The starting design was a minibinder of 79 residues, which laid two helices across the strands of an ester cyclase from Halobacteria.

Target sequence: MAQATSDIEQCVKEWIDIWNNGAYERLPDVLDESATVYDPGAPGGVLEGRDEFEVHLQELRTGFPDFTIEIGEMLSEDGVVMTEWTATATHDGQFNDIPATNRKIELQGMSKTVVRDGQIVEDQVCHDFYAFLEQLGLTDE

Starting binder sequence: MKRYFPINPDFLDDQFEFLERLAEKNPDRAKTYDKLYDRLEKLVGPQVENNPEDREQYSLLEEIMERARRRRRRRRKKR

Predicted structure:
């Protein structure tokens, strides 16, 4: 029995699978070379292009080897996908200049992803980055 | 000492606006829209509570939330 999904929702599911598995070799299939990814967890909050994203994901998975995004609700229209998600991870490696804390995180978020010609051209990631830092014990005010 | 990275208000506003357009076009999926709307609202609260000294950001986030609530009320009245 064949399963059918919309092409744009499937593209975003493959995008999230790349995050979950560190499948960098699949990026050209899913992410436009000049795509912009807005992520509060990224240096400066934005990643311009496939190469910058790959570096960010490498650092993320070095610090959090078990980083996993679970998709909740997903809706789409006109080449745009909204995805409700939960991310879990354990800080078991160096992340940027921060040595492993061995703390666990659980973050809830929402992303708006623009798909054009079968590839992501823009991803707006919204999550509570302060909660991320707090869970790691890095808010020292 | 690390400074908080707040949610970008422009992205939040854009996401609320897109959700409202989806709700107008797909009224038979109201429960799904309500869950997504509620998730997005929950992302705002901690940002406001945890950055009280950034009054400009705080005010922008509150304005965005009020605008989103007004759009949601107007859509429900049309029904």

Every structure and binding outcome described here came from prediction, and none from measurement.

The binder's first helix set F11 against the target's Y38 and Q124, and F18, L19 and L22 along a largely nonpolar patch formed by the target's V80, M82 and L75. Its second helix brought L36, R39 and L40 around the target's M110 and ran on to the target's Y130. Salt bridges tied the binder's D14, K25, K35 and R39, respectively, to the target's K112, E77 and D78, E73, and E84. Each trial changed the best design so far, which I call the parent.

Trial 1 changed F to V at position 5 and R to L at position 39. Seemingly, the variant's predicted affinity was about the same as the parent's. Position 5, in the opening loop, only grazed the target either way. On the second helix, L39 still lay against the target's E84, Q108 and M110 but gave up arginine's salt bridge and its hydrogen bonds to the backbone of W85 and G109. The binder's K35 picked up E84, which may have compensated. Neither change was kept.

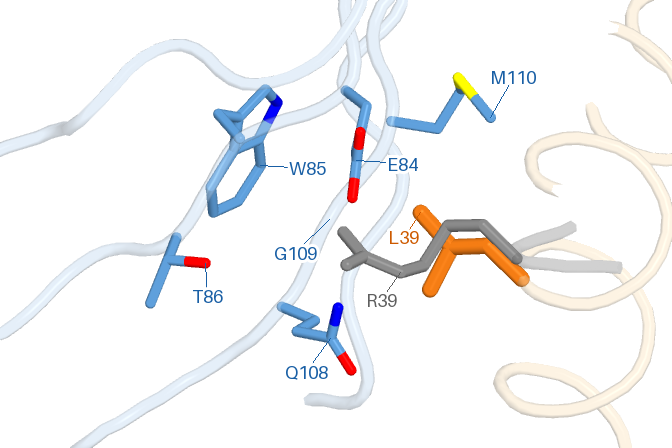
R to L at position 39 beside the target's E84, Q108 and M110, with the old side chain gray, the new one orange and target residues blue. Dashes in these pictures mark polar contacts in a single prediction; a bond that most other predictions lack is treated as absent in the text.

Trial 2 introduced Y to R at position 4 and L to H at position 19, which produced a loss in predicted binding. Y4 had reached from the opening loop to the target's Y130, and L19 had covered its M82. Both nonpolar contacts were handed to polar side chains, a plausible cost, but the variant could not be placed reliably and I could not apportion the blame.

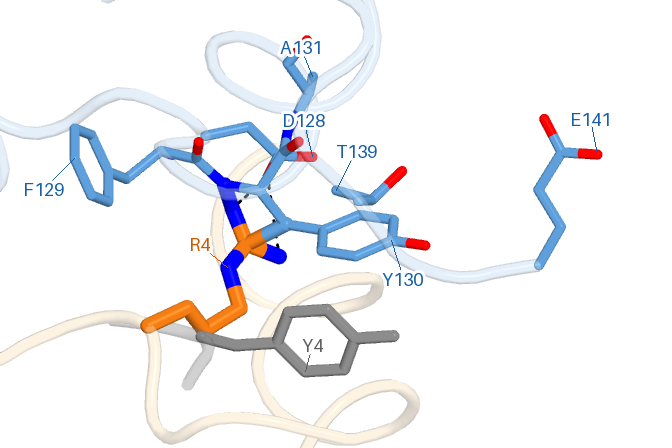
Y to R at position 4, with the target's D128, F129, Y130 and A131.

In trial 3, with K to R at position 25, the binder was expected to bind about as strongly as its parent. At the end of the first helix, arginine made the same salt bridges to the target's E77 and D78 and also leaned on E77. Either positive side chain appeared to suit this acidic corner, and the lysine stayed.

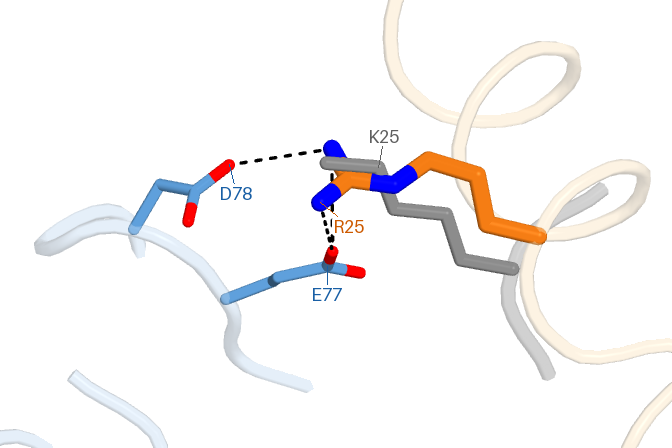
K to R at position 25, with the target's E77 and D78.

Trial 4 combined F to Y at position 5 with F to L at position 11, and the model said this strengthened the interface. Y5 settled against the target's G44, where the phenylalanine had only brushed nearby residues. L11 kept the contacts with the target's Y38 and Q124, so that site apparently did not need a ring. Either change might have supplied the gain, and both went into the new parent.

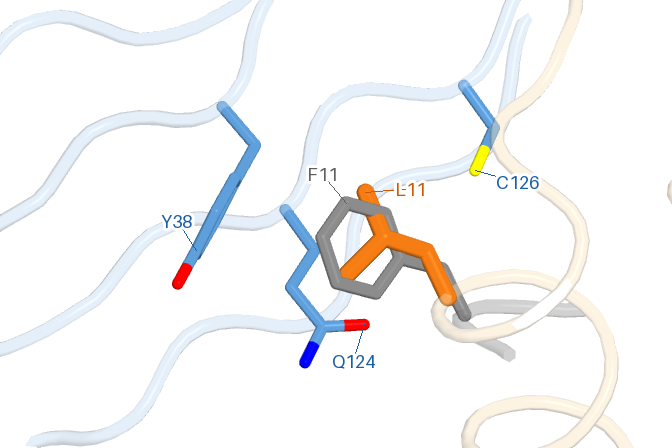
F to L at position 11, with the target's Y38, Q124 and C126.

In trial 5, L to Y at position 36, predicted recognition of the target was essentially intact. Leucine had sat on the second helix among the target's E73, L75, E84 and M110. Tyrosine held only L75 and M110, while the binder's Y33 replaced R29 and T32 against L75. The larger ring seemed to be accommodated without profit, so L36 remained.

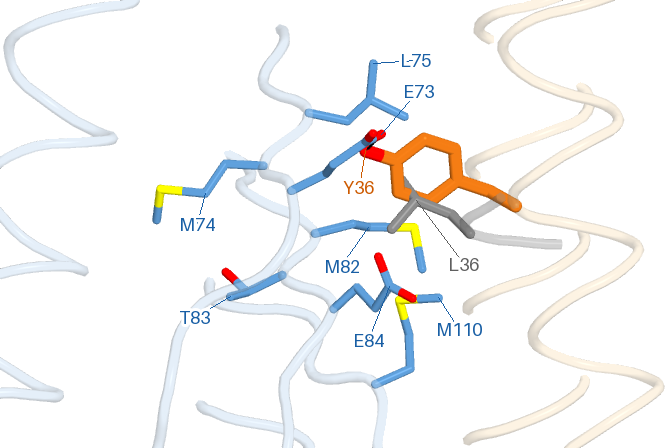
L to Y at position 36, with the target's E73, L75, E84 and M110.

Trial 6 made a single change, L to F at position 19, and predicted affinity fell below the parent's. No trustworthy arrangement of the complex emerged. Since phenylalanine is also hydrophobic, I inferred that the spot over the target's M82 was particular about size or shape, and that being nonpolar was not enough.

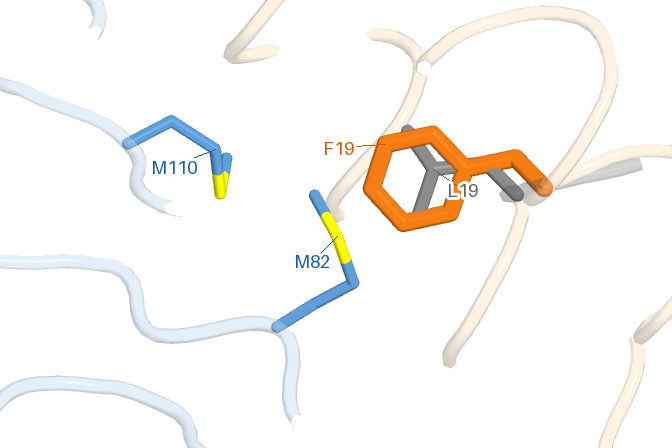
L to F at position 19, with the target's M82 and M110.

Trial 7 put L to I at position 40 into the parent, giving a loss in computed binding. Isoleucine still touched the target's M110, but the binder's neighboring R39 no longer lay against the target's G109. Branching closer to the backbone may have nudged the second helix, although so small a contact difference was a thin explanation.

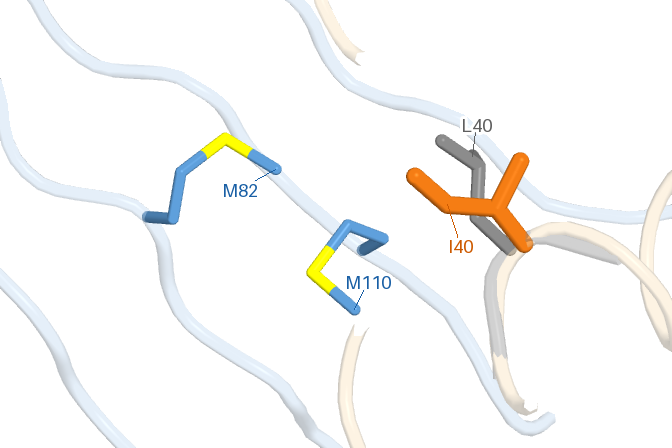
L to I at position 40, with the target's M82 and M110.

With R to W at position 39, in trial 8, the binder was expected to hold the target less strongly. Tryptophan covered the target's Q108, G109 and M110 but lost E84 altogether, along with the backbone hydrogen bonds. Because leucine had been tolerated in trial 1, the missing charge was probably not the whole story, and a broad, rigid ring may have fitted poorly.

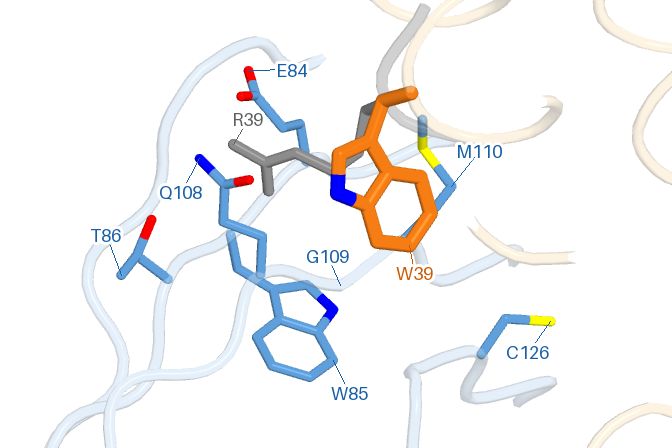
R to W at position 39, with the target's E84, W85, Q108, G109 and M110.

Trial 9 paired F to Q at position 18 with L to R at position 22, which weakened the modelled interface. In the parent, F18 rested on the target's V80, M82 and K112, and L22 on its L75 and E77. The variant found no dependable placement. Making this stretch of the first helix polar may have spoiled its match to the nonpolar patch, but neither change was tested alone.

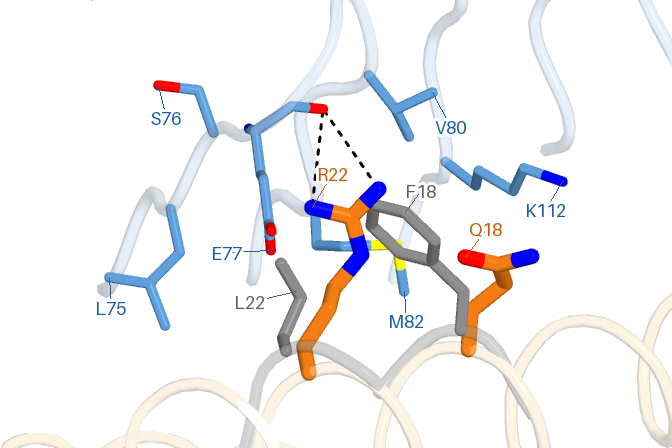
L to R at position 22 and F to Q at position 18, with the target's L75, E77, V80, M82 and K112.

Trial 10 changed R to H at position 3, D to E at position 14 and R to H at position 39, and predicted recognition was poorer. Position 3 had no lasting contact in either form. E14 kept its links to the target's K112 and Q124, but the longer acid came near the like-charged E122. H39 retained a hydrogen bond to the target's G109 backbone while losing the one to W85 and the E84 salt bridge. Either the repulsion or the histidine could have been responsible.

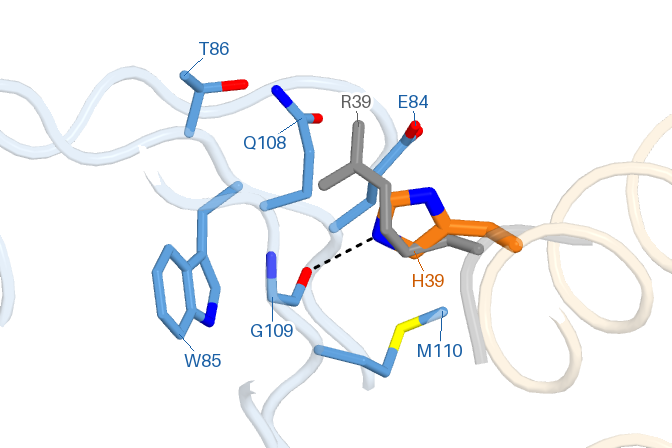
R to H at position 39, with the target's E84, W85, Q108, G109 and M110.

In trial 11, R to F at position 39, the variant's computed affinity was lower than the parent's. Phenylalanine touched the same target residues as arginine, E84, Q108, G109 and M110, but could make none of its polar bonds. The binder's K35 also stopped leaning on the target's E73. Covering the surface with a ring again appeared a poor substitute for a flexible, charged side chain.

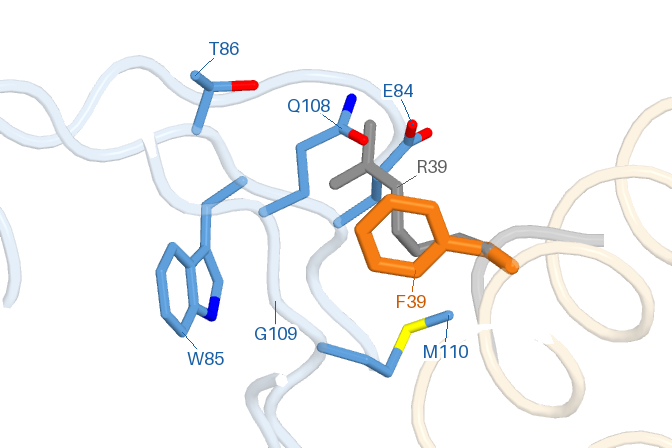
R to F at position 39, with the target's E84, Q108, G109 and M110.

Trial 12 introduced Y to N at position 5 and L to M at position 19, producing a drop in predicted binding. The shorter N5 lost the target's G44 and found no steady partner, while M19 stayed on the target's M82. The lost loop contact was the visible difference, but methionine might also have fitted less well than leucine.

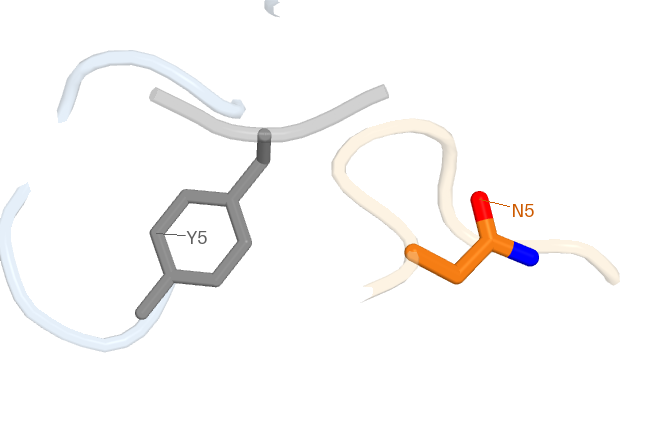
Y to N at position 5, with the old binder laid onto the new pose and no target residue near enough to draw.

Given N to R at position 50, in trial 13, the binder was expected to bind more strongly. Asparagine, far along the second helix, had simply rested against the target's Y130. Arginine kept that contact and added salt bridges to the target's D128 and E134, while the binder's I7 gained the target's H127. A long, positive side chain between these acids was the likely source of the gain, and this variant became the parent.

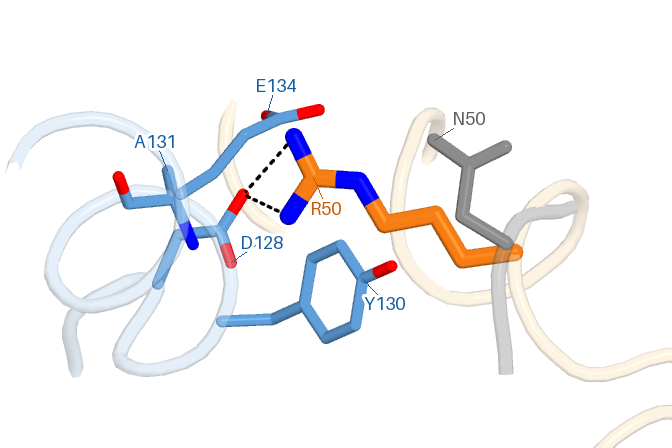
N to R at position 50, with the target's D128, Y130, A131 and E134.

Trial 14 made M to S at position 1 and Q to H at position 15, and the model said the interface was greatly weakened. Position 1 hardly met the target before or after. H15 stayed against the target's M82 and K112, but its hydrogen bond to Q124 no longer went to the backbone. Next door, the binder's D14 lost both its salt bridge to K112 and its hydrogen bond to Q124. I suspected histidine of upsetting this polar cluster, though it was not tested alone.

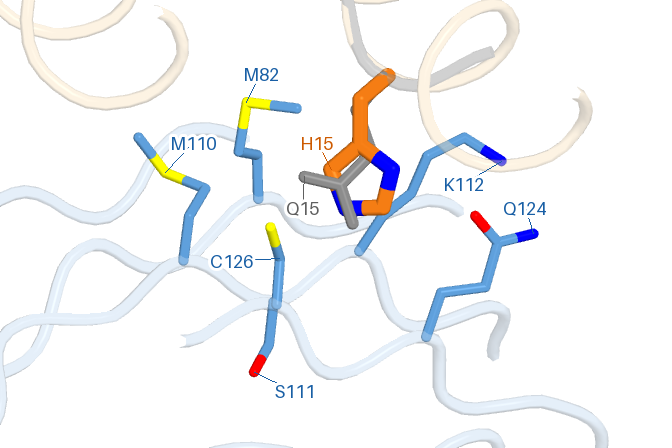
Q to H at position 15, with the target's M82, K112 and Q124.

Trial 15 combined L to D at position 19, R to Q at position 29 and K to I at position 35. Predicted recognition was far poorer, and the complex could not be modelled with confidence. The changes put an acid where leucine had covered the target's M82, shortened a loop residue that had reached its L75 and M74 backbone, and removed the charge paired with its E73. Any of these could have hurt.

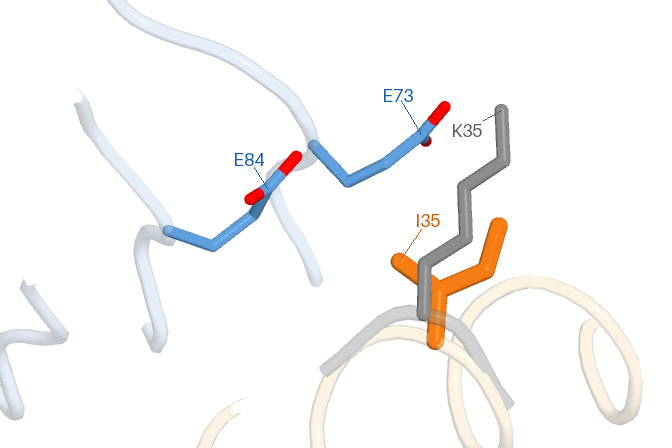
K to I at position 35, with the target's E73 and E84.

In trial 16, K to F at position 35 alone, predicted affinity was below the parent's. The ring lay against the target's E73 and E84, but lysine's salt bridge to E73 was gone, and the binder's L22 slipped off the target's S76 and M82. This acidic patch seemed to prefer a positive partner to a hydrophobic cover.

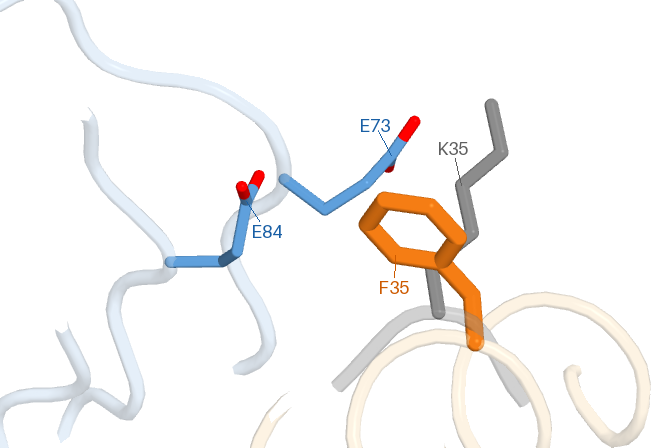
K to F at position 35, with the target's E73 and E84.

Trial 17 brought in L to Y at position 12, F to A at position 18 and P to Q at position 46, producing a gain in predicted binding. Y12 made solid contact with the target's C126, which leucine had only skimmed, although the binder's I7 lost C126 and H127. A18 gave up the target's V80 and M82 and kept K112, so the large ring was dispensable in this combination. Q46 scarcely reached the target's D128, like the proline before it, but might have let the second helix form more regularly. No single change could be credited, and all three were kept.

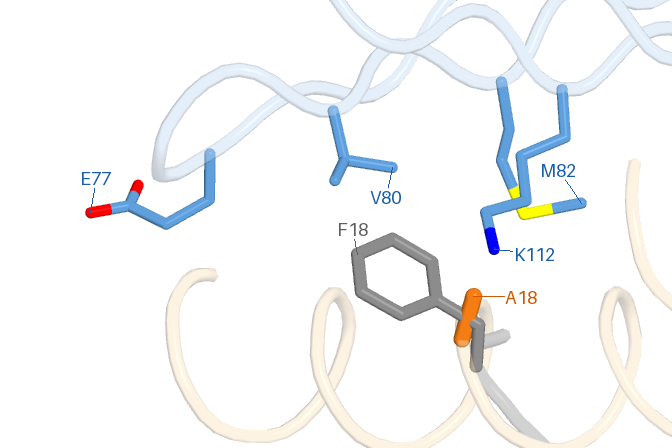
F to A at position 18, with the target's E77, V80, M82 and K112.

That variant was the best overall, predicted to bind far better than the starting design through a confidently modelled interface. It carried Y5, L11, Y12, A18, Q46 and R50.

Final binder sequence: MKRYYPINPDLYDDQFEALERLAEKNPDRAKTYDKLYDRLEKLVGQQVERNPEDREQYSLLEEIMERARRRRRRRRKKR

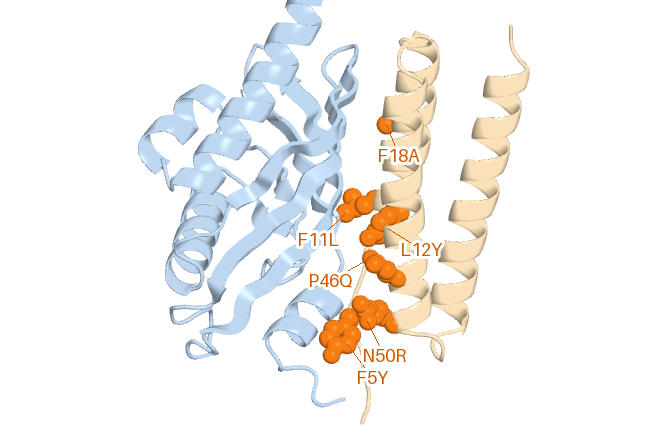
The whole final complex, with the target pale blue, the binder pale orange and the side chains that differ from the start as orange spheres.

For this target, the predictions favored a nonpolar center edged with matched charges. In the center, they favored leucine at binder positions 19 and 40, over the target's M82 and M110, with L22 retained beside L75 and either leucine or tyrosine at 36. On the acidic edges, they favored positive binder residues: lysine or arginine at 25 for the target's E77 and D78, lysine at 35 for E73, arginine at 39 for E84 and the nearby backbone, and arginine at 50 for D128 and E134, the one gain traced to a single change. The binder's D14 and Q15 appeared worth preserving against the target's K112 and Q124, while Y5, L11, Y12, A18 and Q46 had support only in combination. The predictions argued against aromatic rings at binder positions 19, 35 and 39, isoleucine at 40 and, less certainly, histidine at 15 or polar and charged side chains at 19 and 22.